Researcher: The target is a polymerase beta nucleotidyltransferase domain-containing protein from Thermodesulfobacteriales, possibly just one domain of it.

Its sequence: MVKIERLSQRLSSVLKRVPGVQAAVLFGSVLEAPELARDVDILLVIEGRDIEETLNEIERKLLSAFPEVSLEVFDLVPFLPGPVDPDVLYEALSRGRLLFNRNGAYERALERLSAYFIENEIVLKGRELDYYGLEPQVHPR

The starting minibinder, 86 residues long: MKKKLSEEERKVLLLILRQLRKASKKYPNKSAQRLALMLFYPAQRNFGKGDKEVEKKFEKIKKILKKFYKEGGDVEKVIEEIEKII

Predicted starting complex, target first:
């Protein structure tokens, strides 16, 4: 818990400085079981810049800012519906810790994911709300 | 009473309404009902906390969307109800 806040602050400080990164979300097992987590999952909303170039810059900056860990610790997930599993994107947006949000980028990401679901109903159709860990009252007994 | 939703809070809620209307035109009601709640929960978690008046508004909207999920209904009427709160 305390370590998560410090990790979040350090990540935010680094990622805010990378051109093109408009929002970032820490998600995955590091939030649920930080003592057991081997990876740090980060969703990156990148706009106005080449994705690969941006990811490469992020890697360089993380290596410099976190010399105590190997680069493989960081799982960098660009917000790309389709190429990236929409369940992963939704988990990040809905259950992750928002590190920062510029110029409405989180909202645009949510809209883009929604548009993907609208165009690809089959991905959504088999899911219940509790699949995503939403409130139990959505499924009253 | 003077507390209005911020521009950011309003934008995310209006986004949900746009997507709800879009989905209702393409899908059976159940899919639109589900998507609306799926979008609403992250919006509430990230924007609907802190300020007491904002929290009340998000809770009212959640009740409307949960009723829509459970019972169905006219999507334009649901949108109108939510717009009154925004």
């Amino acid at each position: 818990m305390v370590k998560i806040e410090r990790l979040s602050q350090r990540l935010s400080s680094v990622l805010k400085r990378v051109p093109g990164v408009q929002a970032a979300v820490l998600f995955g097992s590091v939030l649920e079981a930080p003592e057991l987590a081997r990876d740090v999952d980060i969703l990156l909303v990148i706009e106005g810049r080449d994705i690969e170039e941006t990811l490469n810059e992020i890697e360089r900056k993380l290596l410099s800012a976190f010399p105590e860990v190997s680069l493989e610790v960081f799982d960098l997930v660009p917000f790309l519906p389709g190429p990236v599993d929409p369940d992963v994107l939704y988990e990040a947006l809905s259950r992750g810790r928002l590190l920062f949000n510029r110029n409405g980028a989180y909202e645009r990401a949510l809209e883009r994911l929604s548009a993907y679901f609208i165009e690809n109903e089959i991905v959504l159709k088999g899911r219940e709300l509790d699949y995503y860990g939403l409130e139990p009252q959505v499924h009253p007994r | 009473m003077k507390k209005k939703l911020s521009e950011e809070e309003r934008k995310v809620l209006l986004l949900i309404l746009r997507q709800l209307r879009k989905a209702s035109k393409k899908y059976p009601n159940k899919s639109a009902q589900r998507l609306a709640l799926m979008l609403f929960y992250p919006a509430q978690r990230n924007f609907g906390k802190g300020d007491k008046e904002v929290e009340k508004k998000f809770e009212k909207i959640k009740k409307i969307l949960k009723k829509f999920y459970k019972e169905g209904g006219d999507v334009e009427k649901v949108i109108e109800e939510i717009e009154k709160i925004i």

Where does it sit?

Modeller: Its first two helices lie against a largely helical surface. There the target offers acidic E107 and E111, polar S114, nonpolar L110, F117 and I118, and accessible backbone around G96. All structures and binding effects here are model predictions, and experiments might show otherwise.

Researcher: Is the binder mutant L15V/Q19E a weaker or stronger partner for the target?

Modeller: Stronger, the predictions suggest, so it becomes the parent sequence. In the binder's first helix, L15 rests against the target's E107, L110 and E111, while the smaller valine reaches only E111. E19 keeps glutamine's hydrogen bond to target S114, though it brings negative charge near E111. Those changes don't explain the gain. A new hydrogen bond from binder N46 to the target's L98 backbone may contribute.

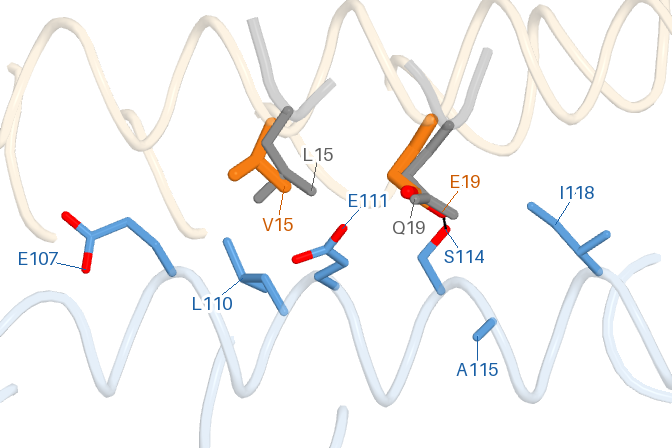
Q19E and L15V near target E107, L110, E111 and S114, with old side chains gray, new ones orange and target residues blue. Only one of the repeated predictions is pictured each time, with dashes for its possible hydrogen bonds; the text goes by what most predictions agree on, which may be fewer bonds.

Researcher: Which better describes K11R/E19N/K26R: a stronger binder than the parent sequence, or a weaker one?

Modeller: A much weaker one, as modelled. R11 adds a salt bridge to target E107, and N19 still hydrogen-bonds to S114. At the end of the first helix, however, R26 leans on target I118 and gives up lysine's salt bridge to E119. That loss may matter, but the mutations can't be separated.

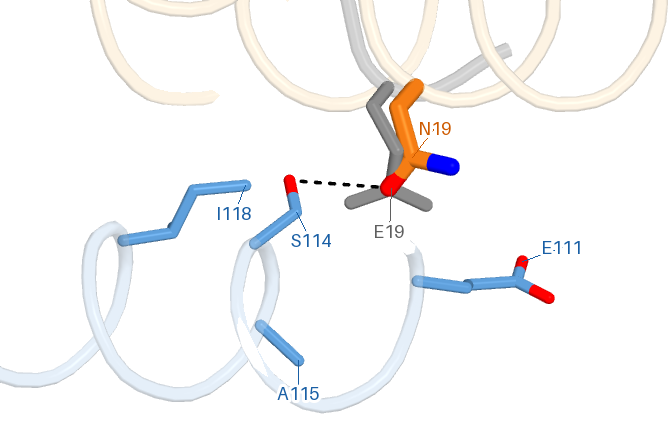
E19N beside target E111, S114, A115 and I118.

Researcher: Is E8P/V12R/K62R a stronger binder?

Modeller: No, it's predicted to be far weaker, and can't be reliably placed on the target. In the parent sequence, E8 hydrogen-bonds to target N101, V12 touches E107, and K62 in the third helix pairs with E135. Proline cannot make that side-chain bond and may disturb the first helix, while arginine may be too long for position 12.

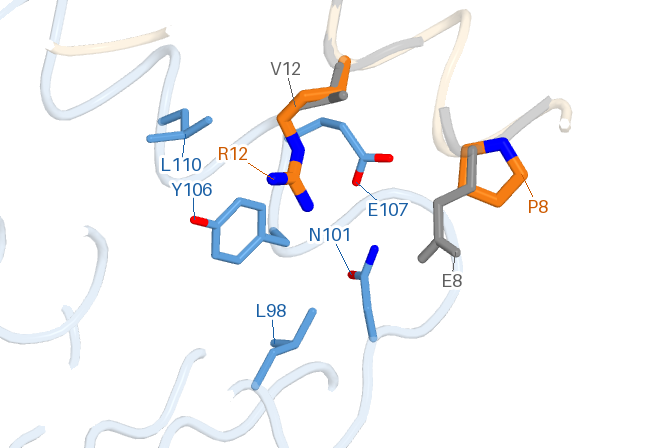
V12R and E8P laid onto the parent sequence's pose, near target N101, Y106 and E107.

Researcher: Does V12N/V15K make a weaker or stronger partner?

Modeller: Far weaker by prediction, again with no trustworthy placement. The binder's valines lie against target E107 and E111. Lysine might seem a natural match for these acids, but glutamate also has a nonpolar stem, which a compact hydrophobic side chain may cover better.

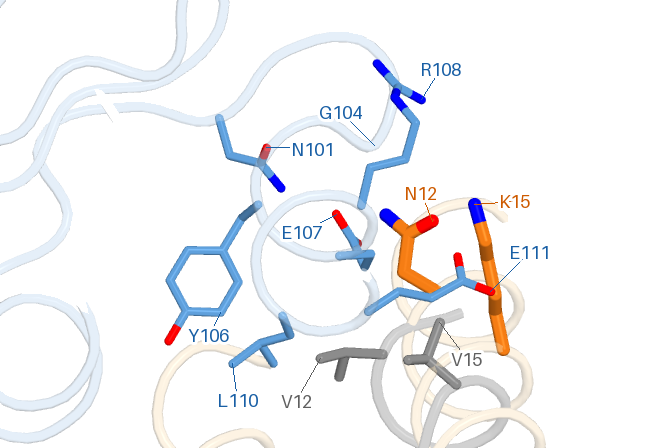
V12N and V15K laid onto the parent sequence's pose, near target E107, L110 and E111.

Researcher: Which describes N46Q, a stronger binder or a weaker one?

Modeller: A stronger one in the predictions, and it's carried forward. From the binder's second helix, N46 hydrogen-bonds to target Y106 and the backbone of L93 and L98. Glutamine bonds to the backbone of L93 and G96 and lies against Y106. Its extra methylene probably positions the amide better, even though binder R45 loses its bonds to the target's R95 and G96 backbone.

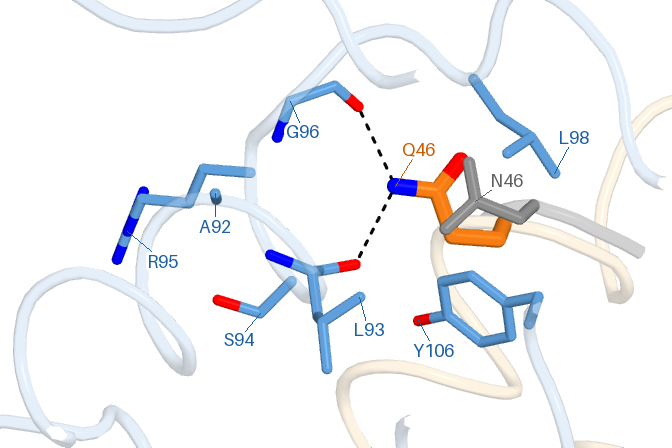
N46Q among target L93, G96, L98 and Y106.

Researcher: Is K22F/L35F a stronger binder?

Modeller: No, it's expected to be much weaker, and its position on the target is uncertain. K22 in the first helix only grazes target E111, while L35 in the second sits against I118. The mutant removes a positive charge near an acid and adds rigid rings, either of which could upset the fit.

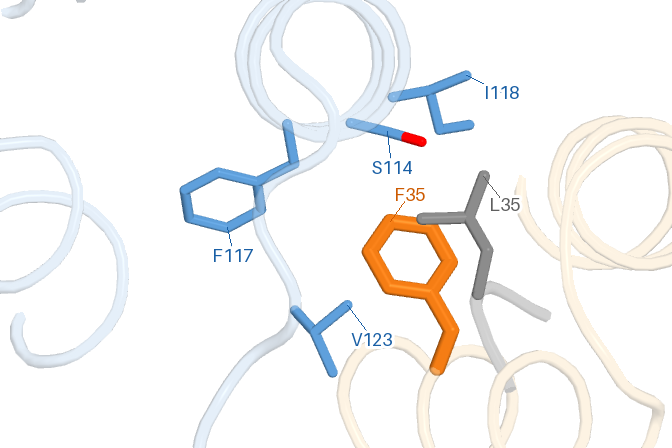
L35F near target S114, F117, I118 and V123.

Researcher: And I16V/E80K, a weaker or stronger partner?

Modeller: Stronger, as computed, making it the new parent sequence. Neither position, in the binder's first and fourth helices, has lasting contact with the target before or after. Elsewhere, binder M38 trades target Y90 for R127, and binder Y41 trades L134 for Y132. The effect is presumably indirect, and the contacts don't explain it.

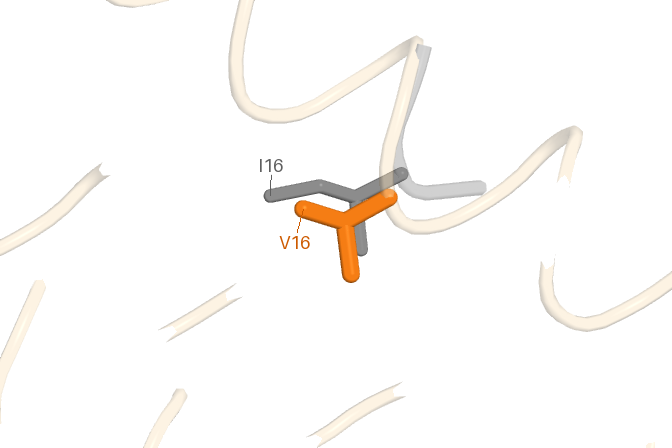
I16V, with no target residue close enough to be drawn.

Researcher: Is V12F/Y69W better described as stronger or weaker?

Modeller: Far weaker, the predictions say, with no dependable arrangement of the complex. V12 nestles against target Y106 and E107, and Y69 in the third helix just brushes L134. Both replacements are bulkier. Crowding at 12 is plausible, but tryptophan could be responsible too.

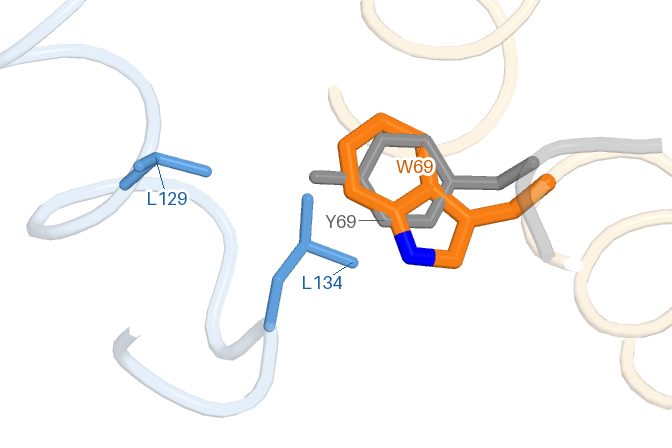
Y69W near target L129 and L134.

Researcher: Does R34Q/L35K bind more strongly?

Modeller: No, its predicted binding is much weaker. Q34 keeps arginine's contact with target L124 and adds hydrogen bonds to the I122 and L124 backbone. But where L35 meets the target's nonpolar F117, I118 and L124, lysine meets S114 and I118. The binder shifts, and its E8 loses the bond to target N101. Putting a charge against that greasy patch probably costs more than the new bonds repay.

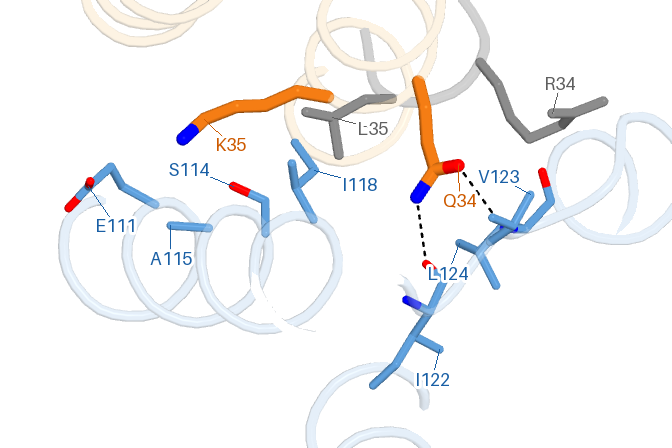
R34Q and L35K near target S114, I118, I122 and L124.

Researcher: Is K11N/N29Q/M38L a weaker or stronger partner?

Modeller: Stronger, according to the modelling, so it takes over as the parent sequence. N11 touches target E107 as lysine does, and position 29 stays clear of the target. In the second helix, M38 contacts target F117 and R127, whereas leucine settles among Y90, F117, L129 and Y132, keeping the backbone hydrogen bond to Y90. A branched hydrophobe suits that aromatic pocket, though no mutant isolates its contribution.

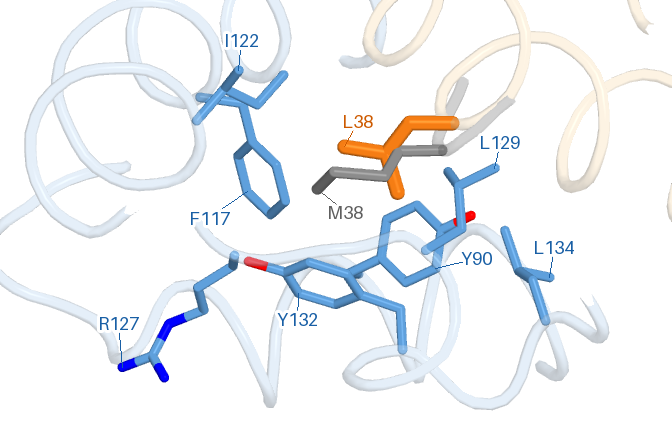
M38L among target Y90, F117, R127, L129 and Y132.

Researcher: Which fits V15R/L38F/P42M, a stronger binder or a weaker one?

Modeller: A far weaker one by prediction, with no credible docked structure. In the parent sequence, V15 covers target E107 and E111, L38 fills the aromatic pocket, and P42 tucks against Y90, S94 and L110. Every replacement is larger, so they may hold the helices off the target.

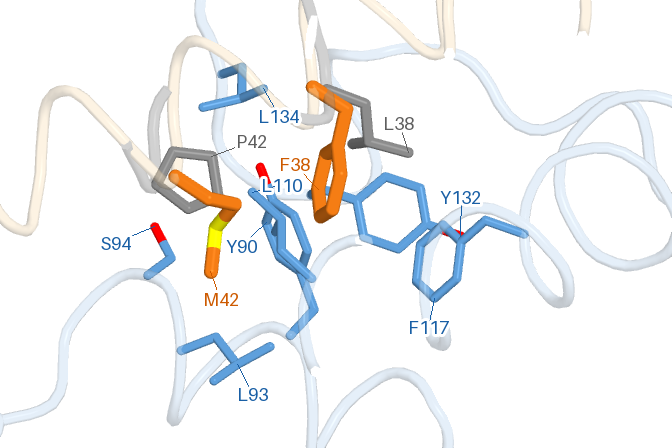
L38F and P42M laid onto the parent sequence's pose, near target Y90, S94, L110 and F117.

Researcher: Is R34H/P42E a stronger binder?

Modeller: No, it's modelled as much weaker, and where it would sit is unclear. R34 now runs along target I122 and L129, hydrogen-bonds to the R127 backbone and forms a salt bridge with E128. Histidine is shorter and mostly neutral, so it is unlikely to do all that. Glutamate at 42 could also bury a charge beside target L110.

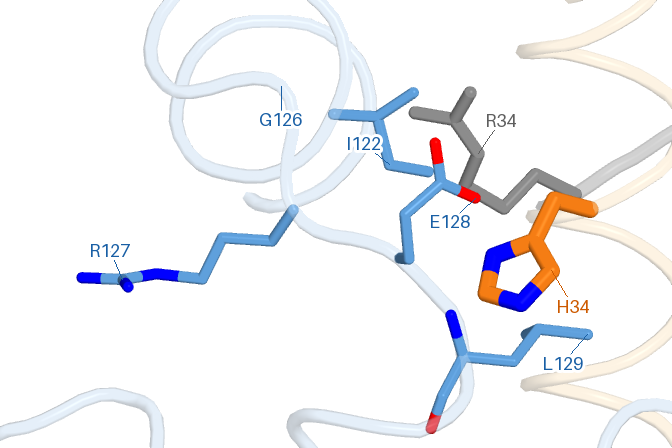
R34H laid onto the parent sequence's pose, near target I122, R127, E128 and L129.

Researcher: Would E19D/Y27E/L35Y be a weaker or stronger partner?

Modeller: Far weaker, the calculations indicate. D19 keeps the hydrogen bond to target S114 but loses glutamate's snug contact with S114 and E111. In the loop after the binder's first helix, Y27 covers target I118 and V123, while E27 has no stable contact. Y35 retains I118, reaches F117 and bonds to the I122 backbone, but leaves S114. Lost packing seems the likeliest cost.

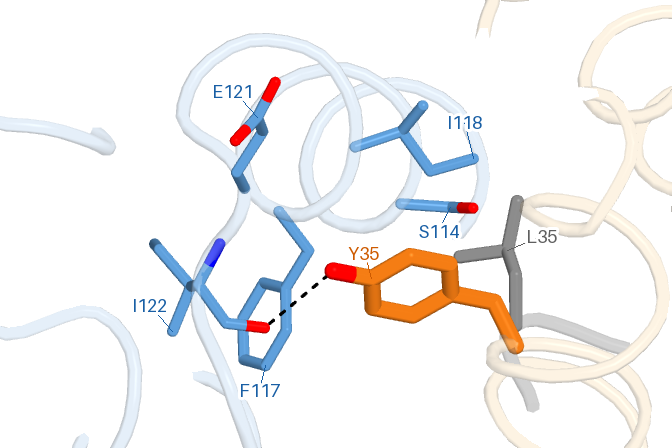
L35Y near target S114, F117, I118 and I122.

Researcher: Which describes L35F alone, stronger or weaker?

Modeller: Much weaker, as predicted. Leucine touches target S114, I118 and I122, and phenylalanine exchanges I122 for F117. Meanwhile binder A23 loses target I118, and binder E19 no longer rests against E111. The ring may be nudging the first helix away. This single mutation shows that a bigger hydrophobe need not fit better.

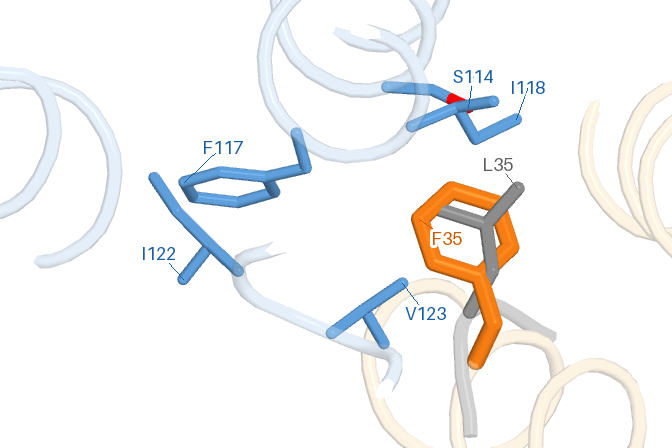
L35F among target S114, F117, I118 and I122.

Researcher: Is E19Y/R34N a stronger binder?

Modeller: No, it's computed to be far weaker. Y19 lies against target E111 and A115 but lacks the hydrogen bond to S114. N34 makes a backbone hydrogen bond with target Y132 but gives up arginine's contacts, including the E128 salt bridge. Both positions lose a polar anchor, and either loss could account for the drop.

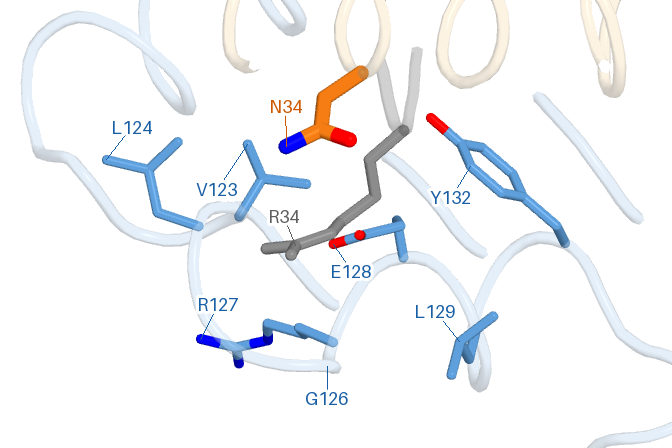
R34N near target R127, E128, L129 and Y132.

Researcher: Is S31A/Q46V a weaker or stronger partner?

Modeller: Much weaker, going by the predictions. Early in the second helix, S31 only skims the target, while alanine sits against its V123 and L124. V46 touches target L98 and Y106, but its side chain cannot replace glutamine's hydrogen bonds to the L93 and G96 backbone. Binder R45 also loses its bond to the S94 backbone. Leaving the target's backbone without those partners is the probable cause.

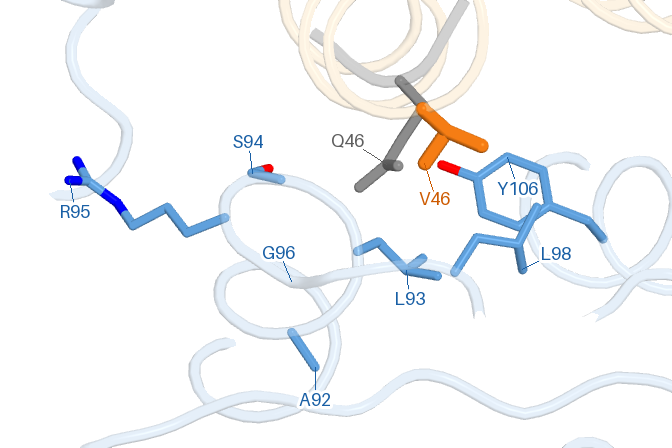
Q46V near target L93, G96, L98 and Y106.

Researcher: Which design comes out best overall?

Modeller: The one carrying K11N/L15V/I16V/Q19E/N29Q/M38L/N46Q/E80K. It is predicted to bind far better than the start, with a confidently modelled interface.

Its sequence: MKKKLSEEERNVLLVVLRELRKASKKYPQKSAQRLALLLFYPAQRQFGKGDKEVEKKFEKIKKILKKFYKEGGDVEKVIKEIEKII

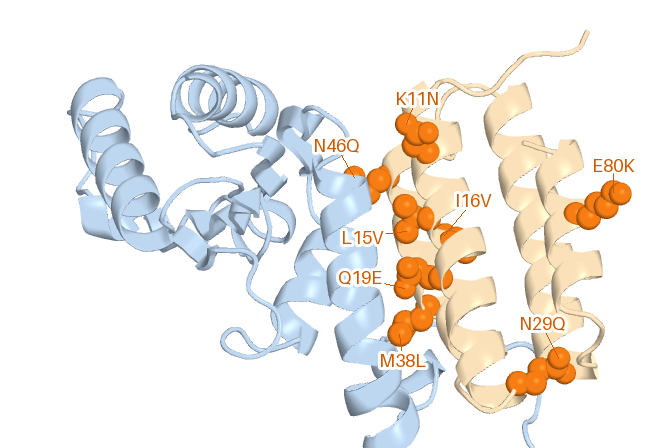
The final complex, with the target pale blue, the binder pale orange and side chains that differ from the start as orange spheres.

Researcher: So what does this target want from a binder?

Modeller: The predictions favor closely fitting nonpolar side chains flanked by polar anchors. On the binder's second helix, that means leucine at 35 against target I118, leucine at 38 among Y90, F117 and Y132, and a compact P42 near L110. Glutamine at 46 bonds to the target's backbone, and arginine at 34 reaches its E128.

On the first helix, they favor valines at 12 and 15 over target E107 and E111, E8 bonding to N101, and E19 bonding to S114, with Y27 in the following loop covering I118. Binder R18 and K22 supply salt bridges to target E111.

The evidence is cleanest for glutamine at 46 and against phenylalanine at 35, since the other mutations come in groups. With that caution, the predictions argue against extra bulk or charge at binder positions 12, 15, 35 and 42, a ring at 38, and a shorter side chain at 34 or 46.